# Designing a nanobody against a bacterial cupin

The target is a bacterial cupin domain-containing protein, possibly just one domain of it. The site combines strands, including target M6, F15 and S79, with the loops around them.

Target sequence: SDGIEMKYLWDAETFLLRCQPGAIIPPHGHDLTEHLIVVSGDLLIDDMAFAVGDYHTMPPGTRHDNARTRGGCILFVQSRA

Starting nanobody: QVQLVESGGGLVQPGGRLRLSCAASGFTGNFYMAQWYRQSPGTERELVAAILIELGVTDYGDSVKGRFTISRDNAKTTVYLEMNSLKPEDTATYYCSAYGKGVFYWGRGTQVTVSS

Folding the sequences together gives this model.
């Protein structure tokens, strides 16, 4: 996806995403809960804004239909039960 | 039963290229992430490349960045590793791995040998 990079950490469950200013995180499905922490920058999911230090979860079977960053961000992501 | 089967390994001269394939069978839906690892005798297994299957976002080990490319087919059941500018240091057994629905799967590996 344009403007989105991954950094693989210790296994396939856990990684960082680095998103450039204006990046849009495409809709995607996931079978497990996605745990997300904003490490830097800003993130908007639907109408909700998230700032540095904010923690968010996406339950299994949900999609990020409207996730984006205005100024860019780094996200910590873990996919697990 | 879920299986991952690697293919495409072989003997190649320095500066050559190879394309590895990892064909998945028996898994319902898409994997979350797939990876290539490699290991030489007497060394620890090292990450070569990883791909988030649905998003197509990738990462690479430092020693292969710019020379190797991980990708997947449109059906997302086969993962590839395109290896260019091969060096003797790339000689290793290459393993395919995938994570989905809370389970890690591993292939048996394919040998890549880079030698004059």
């Amino acid at each position: 996806s344009d403007g989105i990079e991954m950094k693989y950490l210790w296994d396939a469950e856990t990684f960082l995403l680095r998103c450039q200013p204006g990046a849009i995180i495409p809709p995607h499905g996931h079978d497990l809960t996605e745990h997300l922490i904003v490490v830097s920058g800003d993130l908007l999911i639907d109408d909700m804004a998230f700032a540095v230090g904010d923690y968010h979860t996406m339950p299994p079977g949900t999609r990020h239909d409207n996730a984006r960053t205005r100024g860019g961000c780094i996200l910590f992501v873990q996919s697990r039960a | 039963q879920v299986q991952l089967v690697e293919s495409g390994g072989g003997l190649v001269q320095p500066g050559g290229r190879l394309r590895l394939s990892c064909a998945a069978s028996g898994f319902t839906g898409n994997f979350y992430m797939a990876q290539w690892y490699r290991q030489s005798p007497g060394t620890e297994r090292e990450l070569v490349a990883a791909i988030l299957i649905e998003l197509g976002v990738t990462d690479y080990g430092d020693s292969v960045k710019g020379r190797f490319t991980i990708s997947r087919d449109n059906a997302k059941t086969t993962v590839y590793l395109e290896m260019n500018s091969l060096k003797p240091e790339d000689t290793a057994t290459y393993y395919c791995s995938a994570y989905g629905k809370g389970v890690f799967y591993w292939g048996r590996g394919t040998q890549v040998t880079v030698s004059s």

Numbering is sequential along each chain, without an antibody scheme. All structures and outcomes here are model predictions, not experimental results. Each step changes the reference, the best design so far, and is compared with it.

## 1. L55P

Problem: Does L55P, in CDR2, make the binder less sticky toward the target?

Solution: Yes, it is predicted to be far less sticky. Leucine rests against target P26 and H28, while the variant has no reliable placement. Proline may shorten the reach and constrain the loop.

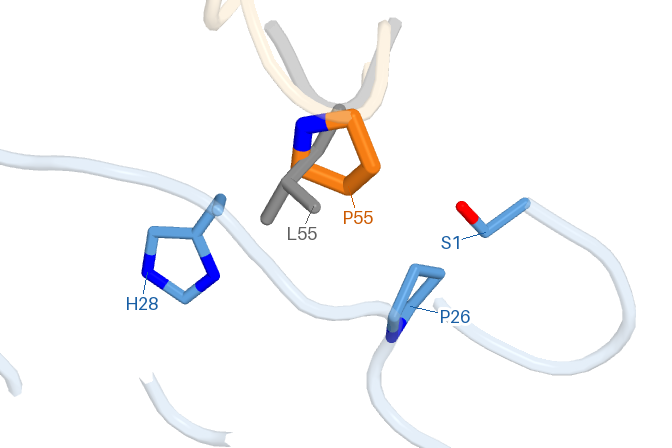
L55P overlaid on the reference pose near target P26 and H28, with the old side chain gray, the new orange and target residues blue. Dashes in these pictures mark polar contacts in a single prediction; the description keeps to bonds found in a majority of the models.

## 2. E54T

Problem: Might E54T, in CDR2, bind more poorly?

Solution: Yes, much poorer binding is expected. Glutamate hydrogen-bonds to the target G29 backbone; with threonine, no convincing complex emerges. The short, branched side chain may not reach that loop.

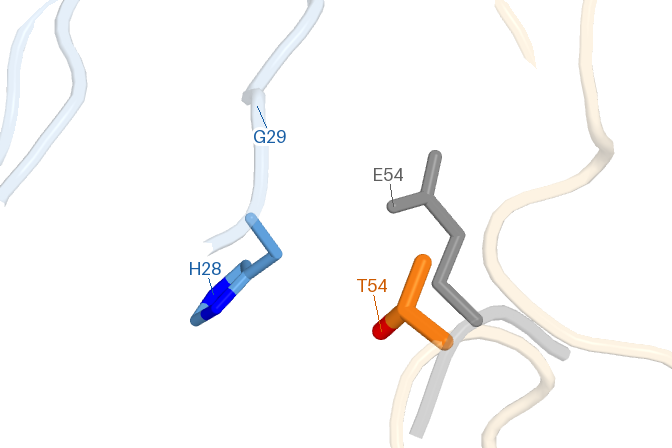
E54T beside target H28 and G29.

## 3. D59T

Problem: Suppose the budget covers only variants that improve binding. Does D59T, in CDR2, qualify?

Solution: It doesn't; predicted binding drops sharply. Aspartate lies against target M6, K7 and Y8 and hydrogen-bonds to the Y8 backbone. Threonine leaves the docking uncertain, perhaps because it cannot reproduce that bond.

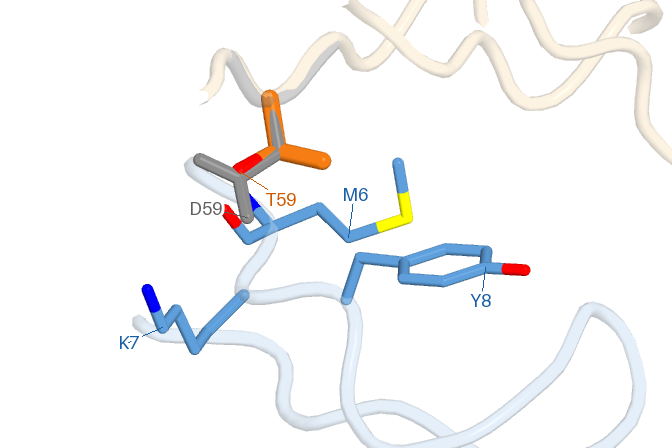
D59T overlaid on the reference pose near target M6, K7 and Y8.

## 4. Y99F

Problem: Is Y99F, in CDR3, worth making?

Solution: Probably not; binding is predicted to fall steeply. Tyrosine contacts target A12 and E13 and hydrogen-bonds to the S79 backbone. The variant finds no dependable pose. Phenylalanine lacks only the hydroxyl, suggesting that this bond is an anchor.

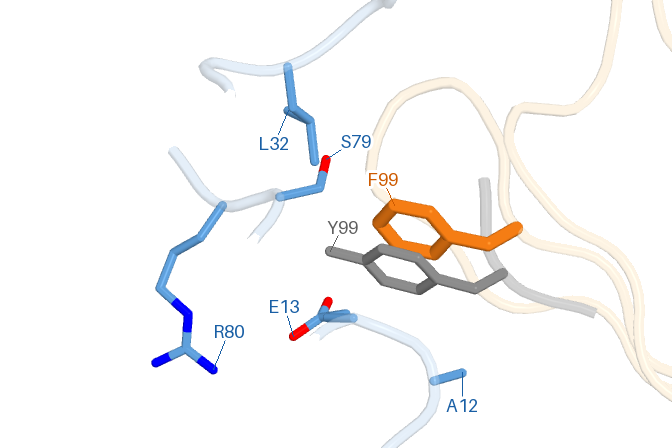
Y99F near target A12, E13 and S79.

## 5. E54N, T58S and Y99G

Problem: How do E54N and T58S in CDR2, with Y99G in CDR3, change affinity?

Solution: They are predicted to lower it greatly. N54 trades the target G29 bond for contact with H28, S58 grazes target M6 as threonine does, and G99 loses tyrosine's contacts. The binder shifts: its L47 gains target D11 and A12, while its M33 and Q35 leave target Y8. No single change can be blamed.

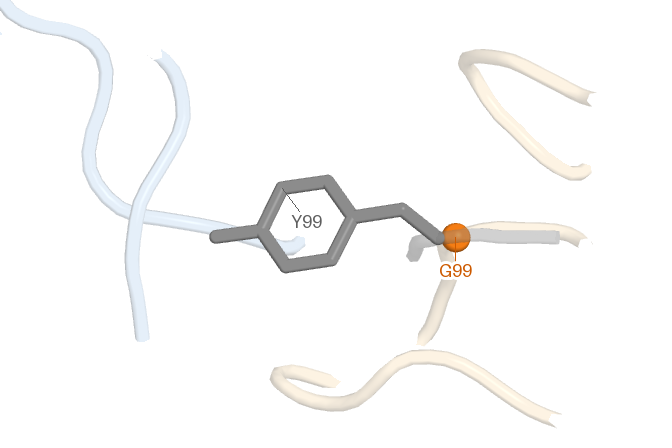
Y99G with the old binder overlaid on the new pose and no target residue close enough to draw.

## 6. Q35F

Problem: Is Q35F, in CDR1, a better, worse or equivalent binder?

Solution: Much worse, by prediction. Glutamine sits against target Y8, and the variant cannot be placed with confidence. Binder M33, Y37, L47 and A50 also surround Y8, so a bulky ring may overcrowd it.

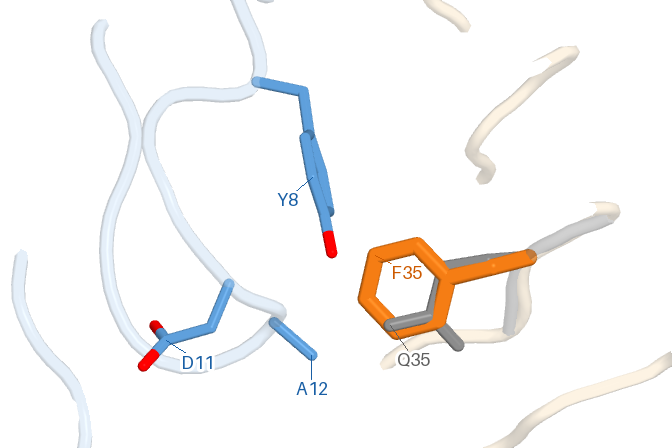
Q35F overlaid on the reference pose near target Y8, D11 and A12.

## 7. L55P, D59Y and Y99L

Problem: Do L55P and D59Y in CDR2, with Y99L in CDR3, make the binder less sticky?

Solution: Yes, far less in the model, which finds no trustworthy pose. The replaced side chains contact target P26 and H28 and bond to the Y8 and S79 backbones. L55P is already damaging alone, so we learn little about the other changes.

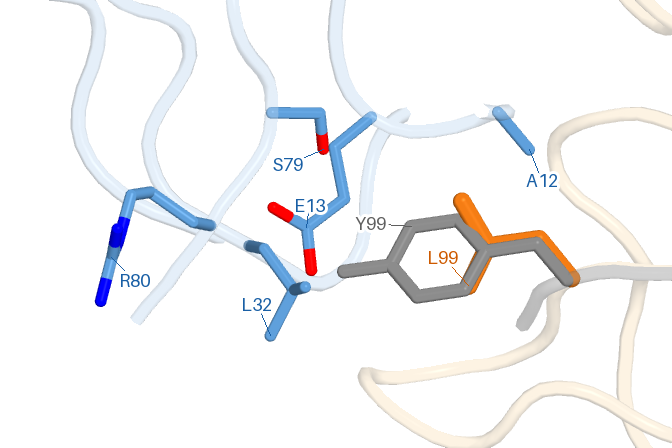
Y99L overlaid on the reference pose near target A12, E13 and S79.

## 8. N30T

Problem: Might N30T, in CDR1, weaken binding?

Solution: Yes, a large loss is expected. Asparagine only brushes target D31, and threonine makes no lasting contact. Binder E54 also loses its bond to target G29, and binder F104 leaves target E13. The faint original contact does not explain so large an effect.

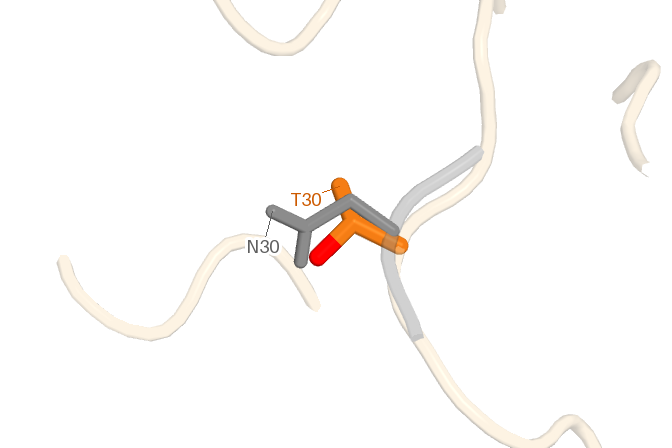
N30T, with no target residue close enough to draw.

## 9. F104V

Problem: On that same budget, does F104V, in CDR3, qualify?

Solution: It qualifies; predicted binding goes up. Phenylalanine presses on target D11, A12 and E13, whereas valine scarcely reaches D11. A large hydrophobic ring may suit this acidic loop poorly. F104V enters the reference.

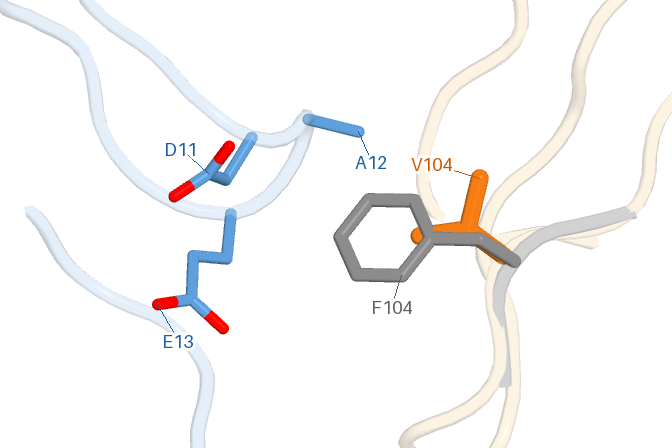
F104V beside target D11, A12 and E13.

## 10. A50E, V57I and G102S

Problem: Are A50E and V57I in CDR2, with G102S in CDR3, worth making?

Solution: Probably not; a steep fall is predicted, with no credible pose. In the reference, A50 meets target Y8, V57 lies along target I4, E5 and M6, and G102 skims target L32. Crowding a charge against Y8 is a plausible cause, but no change is isolated.

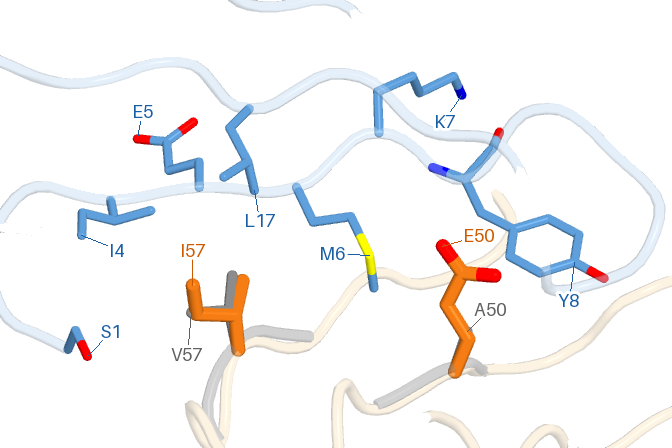
V57I and A50E overlaid on the reference pose near target I4, E5, M6 and Y8.

## 11. Y32N

Problem: How does Y32N, in CDR1, change affinity?

Solution: It is predicted to raise it. Tyrosine contacts target F15, H30 and S79 and hydrogen-bonds to E34; asparagine just grazes target L32 and S79. Binder Y99 gains target L32, and binder E54 exchanges its G29 bond for contact with target H28. Neighbors may settle differently, though the contacts do not clearly explain the gain. Y32N is carried forward.

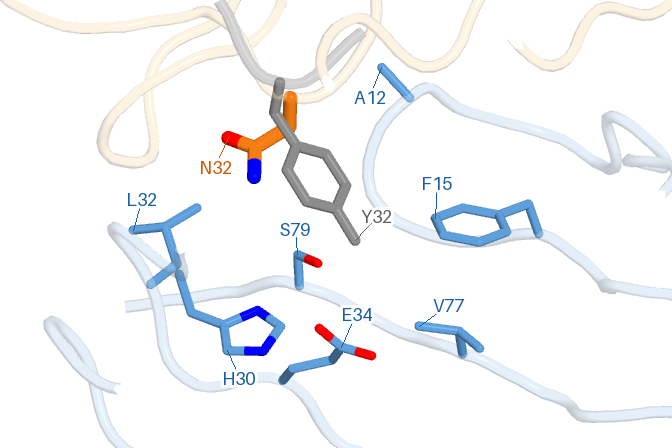
Y32N near target F15, H30, L32, E34 and S79.

## 12. Y99F

Problem: In this reference, is the CDR3 change Y99F better, worse or equivalent?

Solution: Far worse, by prediction. Phenylalanine keeps tyrosine's contacts with target A12, E13 and L32 but loses the S79 backbone bond. With the packing preserved, the hydroxyl is the likely difference.

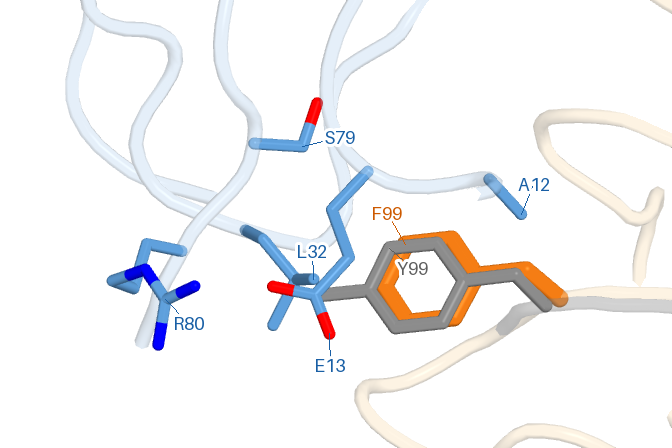
Y99F near target A12, E13, L32 and S79.

## 13. N32S, I51V and Y99F

Problem: Do N32S in CDR1, I51V in CDR2 and Y99F in CDR3 reduce stickiness?

Solution: Yes, greatly in the model, and the pose becomes uncertain. The original N32 lightly touches target L32 and S79, and I51 grazes target M6. Losing the Y99 bond to target S79 could suffice to explain the result.

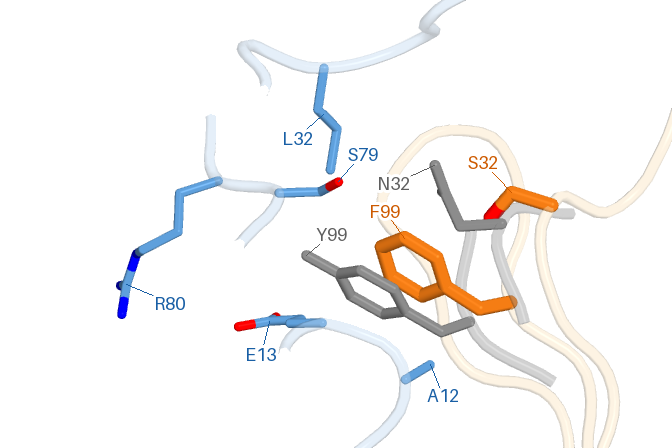
Y99F and N32S near target A12, E13, L32 and S79.

## 14. N32Y, T58A and V103T

Problem: Might N32Y in CDR1, T58A in CDR2 and V103T in CDR3 bind more poorly?

Solution: No; predicted binding is similar, so the reference stands. Y32 recovers its contacts, including the target E34 bond, and binder E54 and Y99 revert to their earlier ones. Position 58 still brushes target M6, and 103 has no consistent contact either way. The companion changes may offset tyrosine's cost, or that cost may be modest.

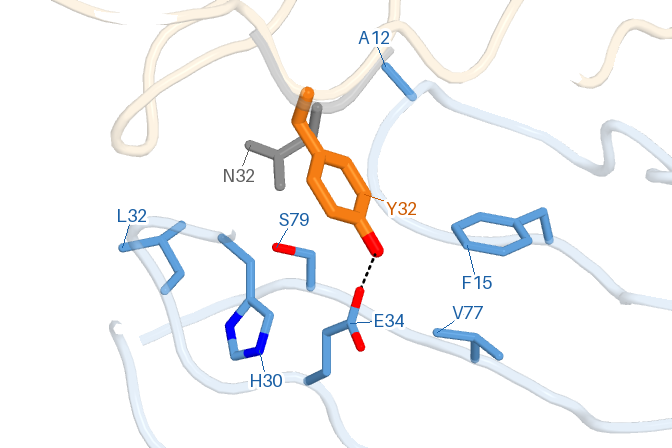
N32Y near target F15, H30, E34 and S79.

## 15. N30R, T58A and V104N

Problem: Does combining N30R in CDR1, T58A in CDR2 and V104N in CDR3 earn a place in the budget?

Solution: It does; predicted binding rises. Where asparagine only brushes target D31, arginine forms a salt bridge and a backbone hydrogen bond with it and contacts target G29, despite the like-charged target R63 nearby. A58 still grazes target M6, N104 gains a light touch on target A12, and binder L55 gains target I25. The salt bridge is an attractive explanation but is not tested alone. All three changes join the reference.

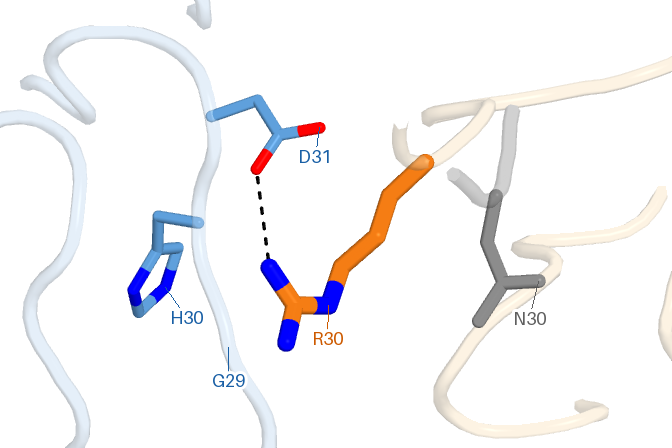
N30R beside target G29, H30 and D31.

## 16. L55F

Problem: Is L55F, in CDR2, worth making?

Solution: Not for binding; little change is expected. Phenylalanine keeps leucine's contacts with target I25 and H28 and adds P26, but the backbone bond to target S1 disappears. These differences may cancel. Leucine stays.

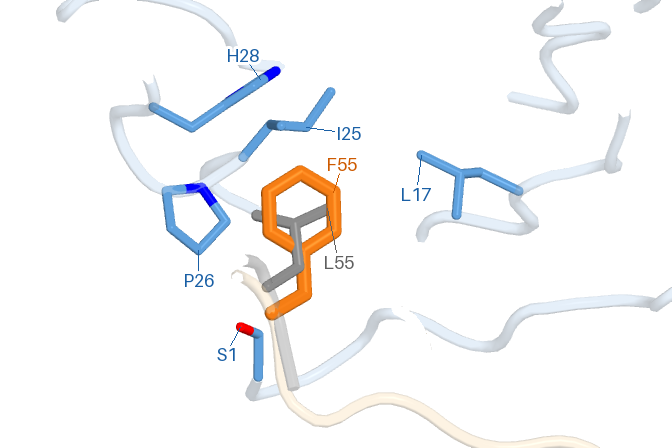
L55F near target S1, I25, P26 and H28.

## What the target wants

The best design is that of step 15, differing from the start by N30R, Y32N, T58A and F104N. It has a confidently modelled interface and far better predicted binding.

Final nanobody: QVQLVESGGGLVQPGGRLRLSCAASGFTGRFNMAQWYRQSPGTERELVAAILIELGVADYGDSVKGRFTISRDNAKTTVYLEMNSLKPEDTATYYCSAYGKGVNYWGRGTQVTVSS

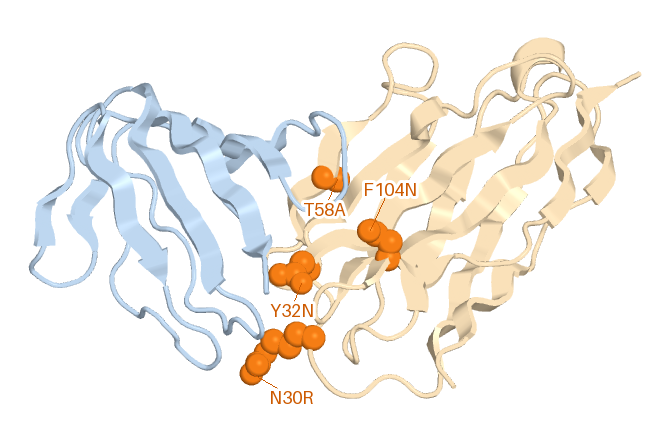
The final complex, target pale blue and binder pale orange, with side chains that differ from the start as orange spheres.

The predictions favor keeping binder Y99, with its hydroxyl, and D59, which bond to the target backbone at S79 and Y8. Binder M33, Y37, L47 and A50 surround target Y8, while hydrophobic L52 and V57 cover target M6. They also favor glutamate at binder position 54 and leucine or phenylalanine at 55, facing target H28.

Elsewhere on the binder, the predictions favor a smaller side chain than phenylalanine at 104 and, more tentatively, asparagine at 32 and arginine at 30 opposite target D31. They argue against phenylalanine at 35 or 99, proline at 55, and threonine at 30, 54 or 59.